Designing a nanobody against a DUF7344 domain protein from Natrialbaceae

How does a binder grip a surface where charges of both signs surround a few nonpolar side chains? On this DUF7344 domain-containing protein from Natrialbaceae, the site spans helices, strands and a loop, and mixes glutamates and arginines with valine, isoleucine and histidines. Covering the nonpolar parts can pay, but crowding a charged group without offering it a partner can cost more.

The target sequence is: MIHTDSDSGPLSLDELFGLLAQRRRRYVLYELRDRDHVDVRELAVAIVARETNDPPDNVPEERIERVSIRLHHNDLPMLHDAKLLEYDERQGDVSASTYFELVEKYLEVAEEDEDGTSLS

The starting nanobody is: QVQLVQSGGGLVQAGGSLRLSCAASVRISSVSLLGWYRQAPGKQRELVADILGDESPKYADSGKGRFTISRDNAKNTVYLQMNRLKPEDTAVYYCHALRVSDGFFSAWGQGTQVTVSS

Here is the predicted structure of the unmutated complex.
């Protein structure tokens, strides 16, 4: 169950799927599944690499910077407020939340369906 | 720790001008994004203007053509020049500095009140 009955401000199923509708937010959550703790730059590198099908070492710094800014201002605060991750906005540190397990099954299904060729 | 200290602001008649200043404790030439935001009573904080790296400044529609963001790297200061002020510009104004590479930080100034009387 995504919703926990004892918490104020529960995350509804509609809110959860609204967050997961954005590919970049799914990519953030995939990284946290595999790595309990990352910083904003590490996330941006991984996300750009997935978006372009490039090795992380080939990702241009300019794109990493732009994605980092977007993550900081939009995606990470949204996911933090939904309790899907913990974001220390002053340090740029991201870690899995205690509620992360509740969404893991949806991530597994989504990852299998990402373009059908997610291994490229 | 990064600190942003704001100055300027105050009460001004409609049609008047104000210049806001924001002095940083770090070199602003190394910052990824410098910006000004504002928050009116009962409203959410909104972007007014920002500078991304060395690119040309960008402005929200509400202040476009009336507001100018600039920076002085030698003084580690970012400015917001506000001309032809309207009562709708009344808000607390905040500066923001974000660096995402080579030592991450995100810092906000303490806020300064701007009040435009009709």
């Amino acid at each position: 169950m995504i919703h926990t009955d004892s918490d104020s401000g529960p995350l509804s199923l509609d809110e959860l799927f609204g967050l997961l509708a954005q590919r970049r937010r799914r990519y953030v959550l995939y990284e946290l599944r595999d790595r309990d703790h990352v910083d904003v730059r590490e996330l941006a590198v991984a996300i750009v690499a997935r978006e372009t099908n490039d090795p992380p070492d080939n990702v241009p710094e300019e794109r990493i910077e732009r994605v980092s800014i977007r993550l900081h201002h939009n995606d990470l605060p949204m996911l933090h407020d939904a309790k899907l991750l913990e974001y220390d906005e002053r340090q740029g540190d991201v870690s899995a939340s205690t509620y992360f397990e509740l969404v893991e099954k949806y991530l597994e299904v989504a990852e299998e369906d990402e373009d059908g060729t997610s291994l490229s | 720790q990064v600190q942003l200290v704001q100055s300027g602001g105050g009460l001004v008649q409609a049609g008047g001008s104000l210049r806001l200043s924001c002095a940083a404790s770090v070199r602003i030439s190394s910052v990824s994004l410098l910006g000004w935001y504002r928050q009116a009573p009962g409203k959410q904080r909104e972007l007014v203007a920002d500078i991304l790296g060395d690119e040309s400044p960008k402005y929200a529609d509400s202040g476009k053509g009336r507001f100018t963001i600039s920076r002085d790297n030698a003084k580690n200061t970012v400015y917001l020049q506000m001309n032809r002020l309207k009562p709708e510009d009344t808000a607390v104004y905040y500066c923001h500095a974000l660096r995402v590479s080579d030592g991450f930080f995100s810092a906000w100034g303490q806020g300064t009140q701007v009040t435009v009387s009709s």

Residues are numbered sequentially along each chain, not by an antibody scheme. All structures and effects on binding described here come from computation, not experiment. Each mutant is made from the running best and compared with it. Substitutions are always in the binder, whose variable loops are CDR1, CDR2 and CDR3.

1. What happens with Leu52 to Ile in CDR2 and Ser106 to Glu in CDR3? Leu52 rests against the target's Arg66, and Ser106 hydrogen-bonds to its His72. The mutant ranks far worse, and the model cannot place it reliably. A new carboxylate near the target's Glu89 may be repelled, but the paired substitutions cannot be judged separately.

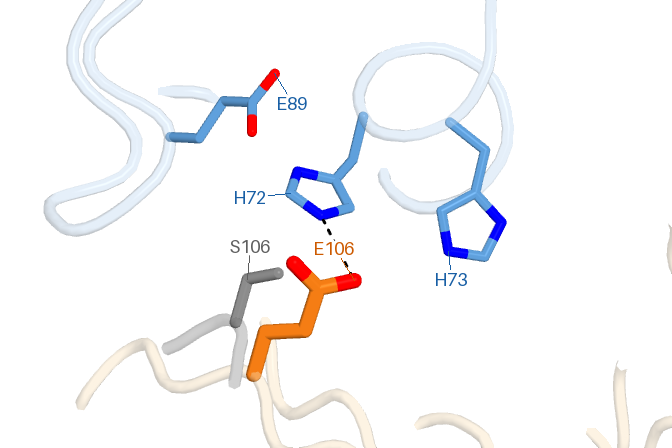
Ser106 to Glu beside the target's His72, His73 and Glu89, with the old side chain gray, the new one orange and target residues blue. Only one of the repeated predictions is pictured each time, with dashes for its possible hydrogen bonds; only those that persist from model to model count as bonds in the text.

2. Does Lys58 to Glu matter, when this CDR2 lysine has no lasting contact with the target? The predicted loss is large, and no dependable binding geometry emerges. Contacts do not explain this, although the charge reversal might make the binder less suited to an acid-rich target.

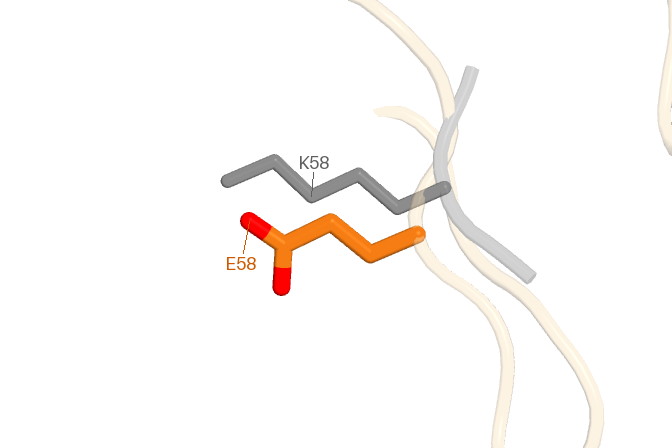
Lys58 to Glu, with no target residue near enough to draw.

3. How does CDR3 take Leu98 to Phe with Phe104 to His? Leu98 lies against the target's Ile69 and His72, while Phe104 touches Val40, His72 and the stretch from Arg90 to Gly92. The mutant underperforms in silico, with an uncertain placement. Histidine offers less nonpolar surface than phenylalanine, which may matter, but either substitution could be responsible.

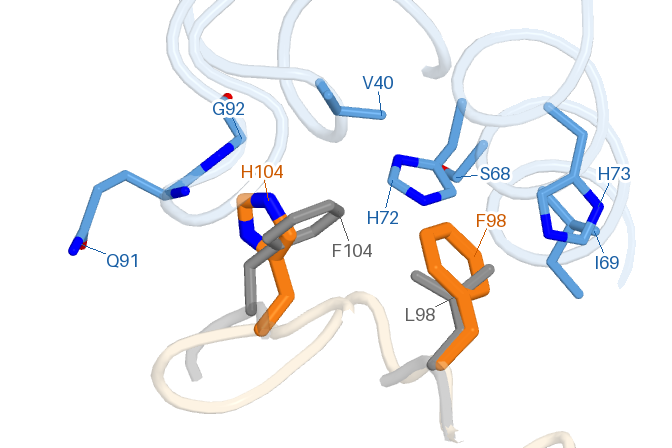
Leu98 to Phe and Phe104 to His, laid onto the earlier pose, near the target's Val40, Ile69, His72 and Gln91.

4. What of Ser32 to Asp, Lys58 to Ser and Phe104 to Trp together? Ser32, in CDR1, grazes the target's Glu65 and Ile69, Lys58 has no steady partner, and Phe104 sits against His72 and the loop around Gln91. This mutant ranks far lower and finds no convincing position. An acid beside Glu65, a lost positive charge and a bulkier ring are all possible causes.

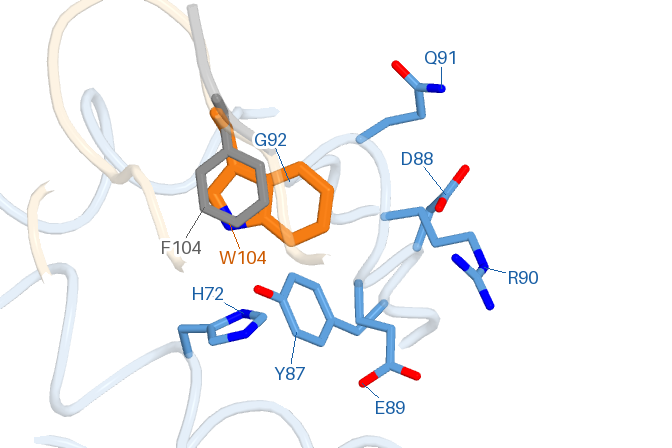
Phe104 to Trp, laid onto the earlier pose, near the target's His72 and Tyr87 through Gly92.

5. Can Ser106 to Tyr, on its own, replace the serine's hydrogen bond to the target's His72? By the model, the mutant is far less likely to bind, and its placement is unreliable. Both residues carry a hydroxyl, but tyrosine holds it at the end of a large ring, for which there may be no room.

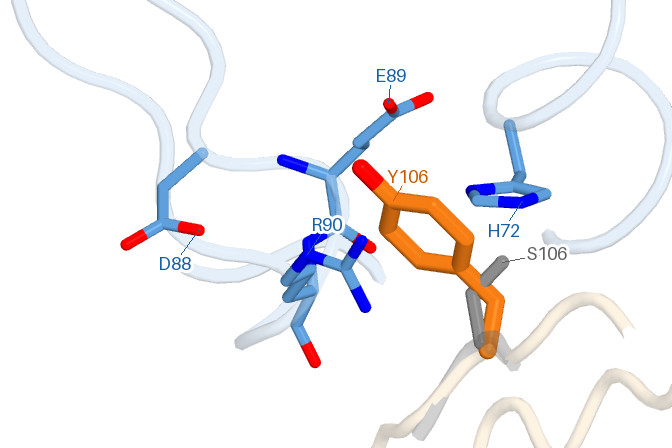
Ser106 to Tyr, laid onto the earlier pose, near the target's His72, Asp88, Glu89 and Arg90.

6. What follows from Leu52 to Met and Phe104 to Tyr? The leucine touches the target's Arg66, and the phenylalanine reaches from Val40 and His72 to Gly92. The mutant ranks better and becomes the running best. Met52 lies against Ile69, while Tyr104 keeps His72, Gln91 and Gly92 and hydrogen-bonds to the backbone of Glu89. Elsewhere, the binder's Tyr37 gains a hydrogen bond to the target's His73, and its Glu55 no longer sits close to the like-charged Glu62. A ring that can also bond to backbone plausibly suits this loop, though neither substitution is tested alone.

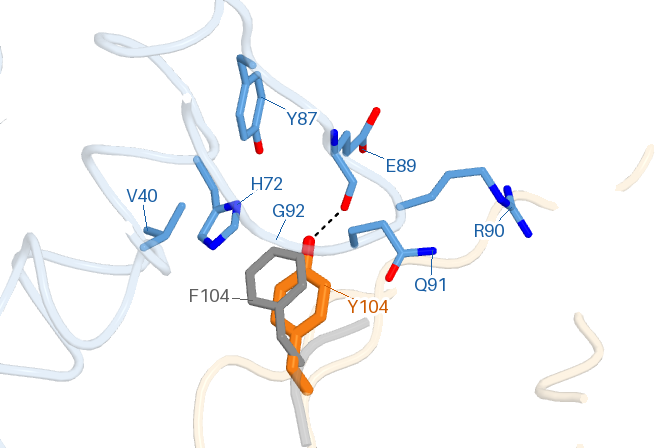
Phe104 to Tyr among the target's Val40, His72, Tyr87 and Glu89 through Gly92.

7. How does Ser101 to Asp fare in CDR3, where the serine now hydrogen-bonds to the target's Glu65? It brings a large predicted loss, and the model settles on no trustworthy complex. Although the target's Arg41 is nearby, so are Glu61 and Glu65, and their repulsion probably outweighs any attraction.

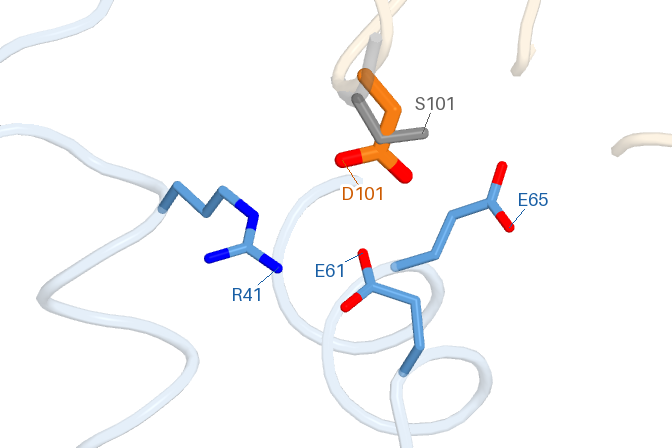
Ser101 to Asp near the target's Arg41, Glu61 and Glu65.

8. What does Leu98 to Trp do by itself, given that the leucine now touches only the target's His72? The mutant ranks far worse and cannot be positioned with confidence. Tryptophan is much larger than leucine, and the binder as it stands may be unable to seat it.

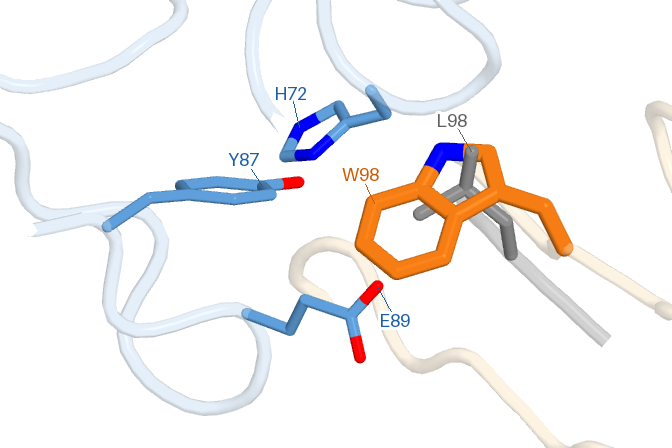
Leu98 to Trp near the target's His72, Tyr87 and Glu89.

9. And if Leu98 to Trp comes with Met52 to Pro and Ser101 to Leu? Beforehand, Leu98 touches the target's His72, Met52 touches Ile69 and Ser101 bonds to Glu65. This mutant ranks far higher, and all three substitutions enter the running best. Trp98 spreads over Val40, Ser68, Ile69 and His72 and hydrogen-bonds to that histidine. Pro52 stays on Ile69, and Leu101 lies along Arg41 and Glu65, whose carbon stems offer nonpolar surface. The binder's Ser32 gains a hydrogen bond to Glu65, while the Tyr37 bond to His73 and a salt bridge from Glu55 to the target's Arg66 disappear. Since tryptophan alone ranks far worse, one or both companions seem to let it fit.

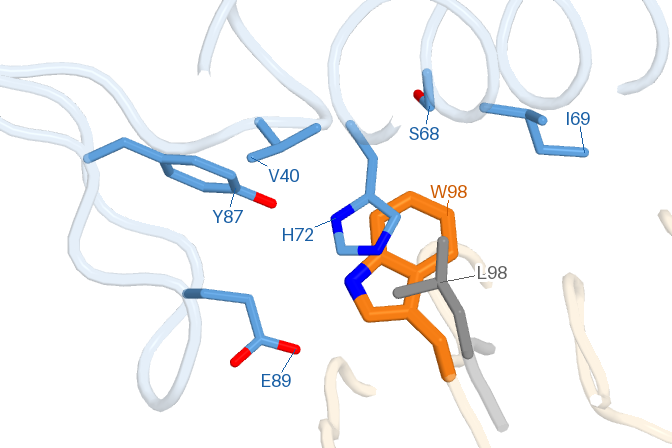
Leu98 to Trp among the target's Val40, Ser68, Ile69, His72, Tyr87 and Glu89.

10. What comes of Glu55 to Asp, Leu101 to Asn and Ser106 to Arg? Glu55, in CDR2, only brushes the target's Arg66, Leu101 covers Arg41 and Glu65, and Ser106 now touches and hydrogen-bonds to Glu89. The predicted loss is large, with no reliable arrangement of the two proteins. Arginine could in principle pair with Glu89, but it may be too long here, and asparagine gives up leucine's nonpolar surface. The causes cannot be separated.

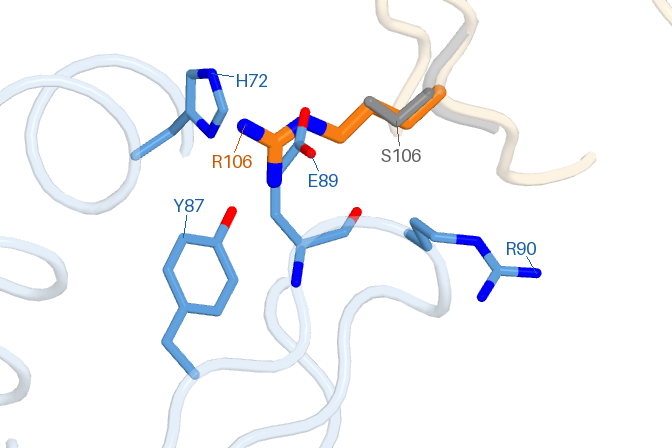
Ser106 to Arg, laid onto the earlier pose, near the target's His72, Tyr87, Glu89 and Arg90.

11. Is Leu101 to His alone a match for the leucine's contact with the target's Arg41 and Glu65? The mutant underperforms by a wide margin in silico. His101 merely skims Arg41, Glu61 and Glu65, and the binder's neighbouring Val100 loses touch with Glu65. This suggests that close nonpolar packing matters more here than a polar group among the charges.

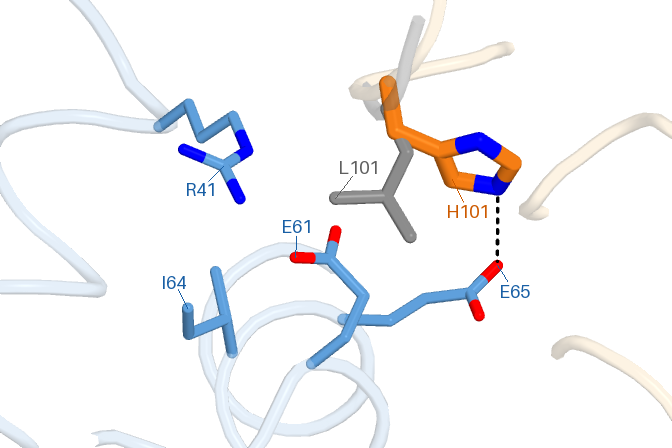
Leu101 to His near the target's Arg41, Glu61, Ile64 and Glu65.

12. What about Asp50 to Pro with Leu101 to Glu? Asp50, in CDR2, hydrogen-bonds to the target's His73, and Leu101 rests on Arg41 and Glu65. By the model, binding is far less likely, and no clear placement results. An acid at 101 again faces the target's glutamates, echoing the aspartate in mutant 7, though proline may also distort the backbone at 50.

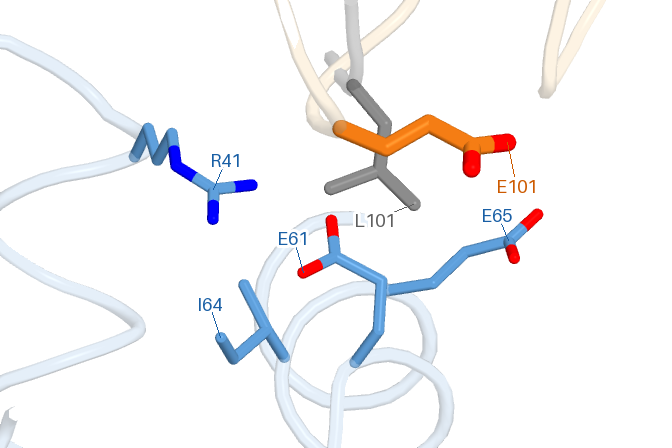
Leu101 to Glu near the target's Arg41, Glu61, Ile64 and Glu65.

13. How does CDR2 respond to Pro52 to His and Gly53 to Ser? The proline sits against the target's Ile69, which the glycine only grazes. The mutant ranks about level, so the running best stays. His52 keeps the Ile69 contact, Ser53 lightly touches Glu65, and the binder's Trp98 loses its hydrogen bond to His72. Proline itself therefore seems dispensable, at least alongside Ser53.

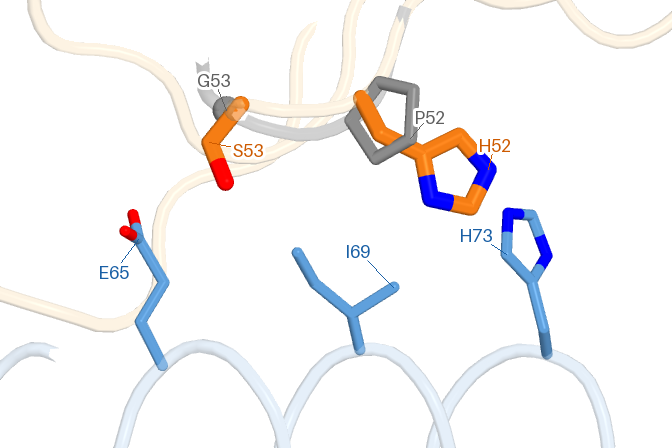
Pro52 to His and Gly53 to Ser near the target's Glu65, Ile69 and His73.

14. What is the effect of Asp50 to Phe, which removes the aspartate's hydrogen bond to the target's His73? The result is a predicted gain, and this mutant takes over as the running best. Phe50 and the framework's Leu47 both settle against His73. The binder's His96 switches its hydrogen bond from Glu89 to His72, and Tyr104 adds one to the backbone of Gly92. Covering the histidine with a nonpolar ring appears to be worth more than the lost bond, and shedding a negative charge may also help.

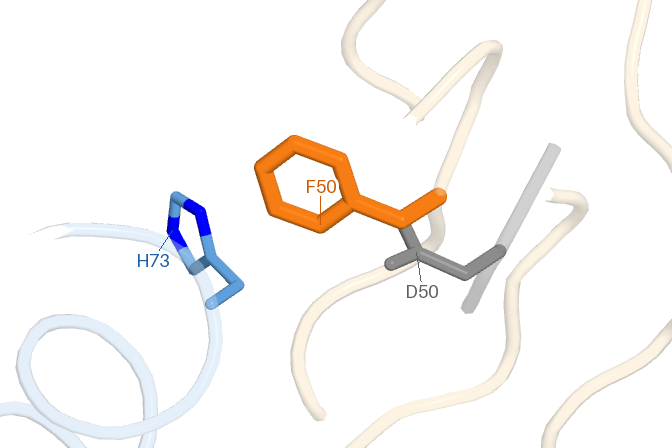
Asp50 to Phe beside the target's His73.

15. Where do Ser32 to Tyr and Tyr104 to Met lead? Ser32 bonds to the target's Glu65 and touches Ile69, while Tyr104 lies on Gln91 and Gly92 and bonds to the backbone of Glu89 and Gly92. The mutant ranks far lower, and its position on the target is uncertain. Methionine lacks both ring and hydroxyl, and a tyrosine at 32 may crowd the helix, so either could account for the drop.

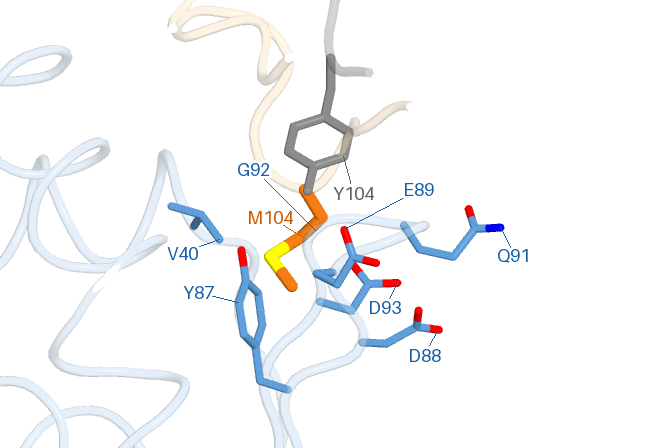
Tyr104 to Met, laid onto the earlier pose, near the target's Val40, Tyr87, Glu89, Gln91 and Gly92.

16. How do Val100 to Tyr and Ser106 to Glu work together in CDR3? Val100 nestles against the target's Arg41, Glu65 and Ser68, and Ser106 bonds to Glu89. A large predicted loss follows, without a dependable model of the complex. Glutamate would put like charges side by side, and tyrosine may overfill the valine's space, though neither effect is isolated.

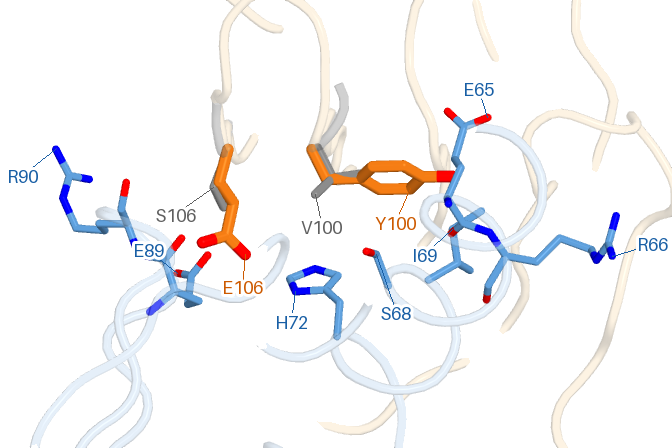
Val100 to Tyr and Ser106 to Glu, laid onto the earlier pose, near the target's Glu65, Ser68, His72 and Glu89.

The best design overall is mutant 14, which ranks far better than the start and has a confidently predicted interface. Relative to the start, it carries Asp50 to Phe, Leu52 to Pro, Leu98 to Trp, Ser101 to Leu and Phe104 to Tyr.

Its sequence is: QVQLVQSGGGLVQAGGSLRLSCAASVRISSVSLLGWYRQAPGKQRELVAFIPGDESPKYADSGKGRFTISRDNAKNTVYLQMNRLKPEDTAVYYCHAWRVLDGYFSAWGQGTQVTVSS

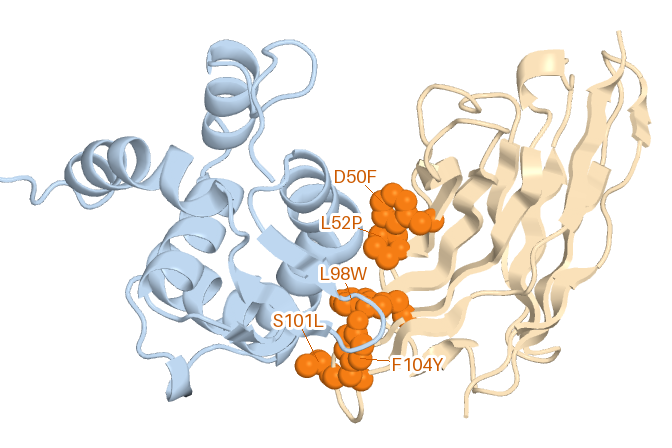
The whole final complex, with the target pale blue, the binder pale orange and the side chains that differ from the start as orange spheres.

What does this target want from a binder? The predictions favor nonpolar cover for its helical surface, with uncharged hydrogen-bonding groups at the edges. CDR3 carries most of the interface. Trp98 spans the target's Val40, Ser68, Ile69 and His72, but is favored only in the company of other substitutions. Aliphatic Val100 and Leu101 lie along Arg41 and Glu65, and Tyr104 supplies a ring and backbone hydrogen bonds around Glu89 to Gly92. In CDR2, an aromatic ring at 50 suits the target's His73, while position 52, against Ile69, accepts more than one kind of side chain. Small serines at 32 and 106 bond to the target's Glu65 and Glu89.

The predictions argue against acid or histidine at binder position 101, a bulky residue at 106, and reversing the charge of Lys58. Every mutant that adds an acidic side chain ranks far worse, though several carry other substitutions too. Above all, they favor judging a large side chain together with the rest of the binder, since the same tryptophan appears in both a large predicted loss and a large predicted gain.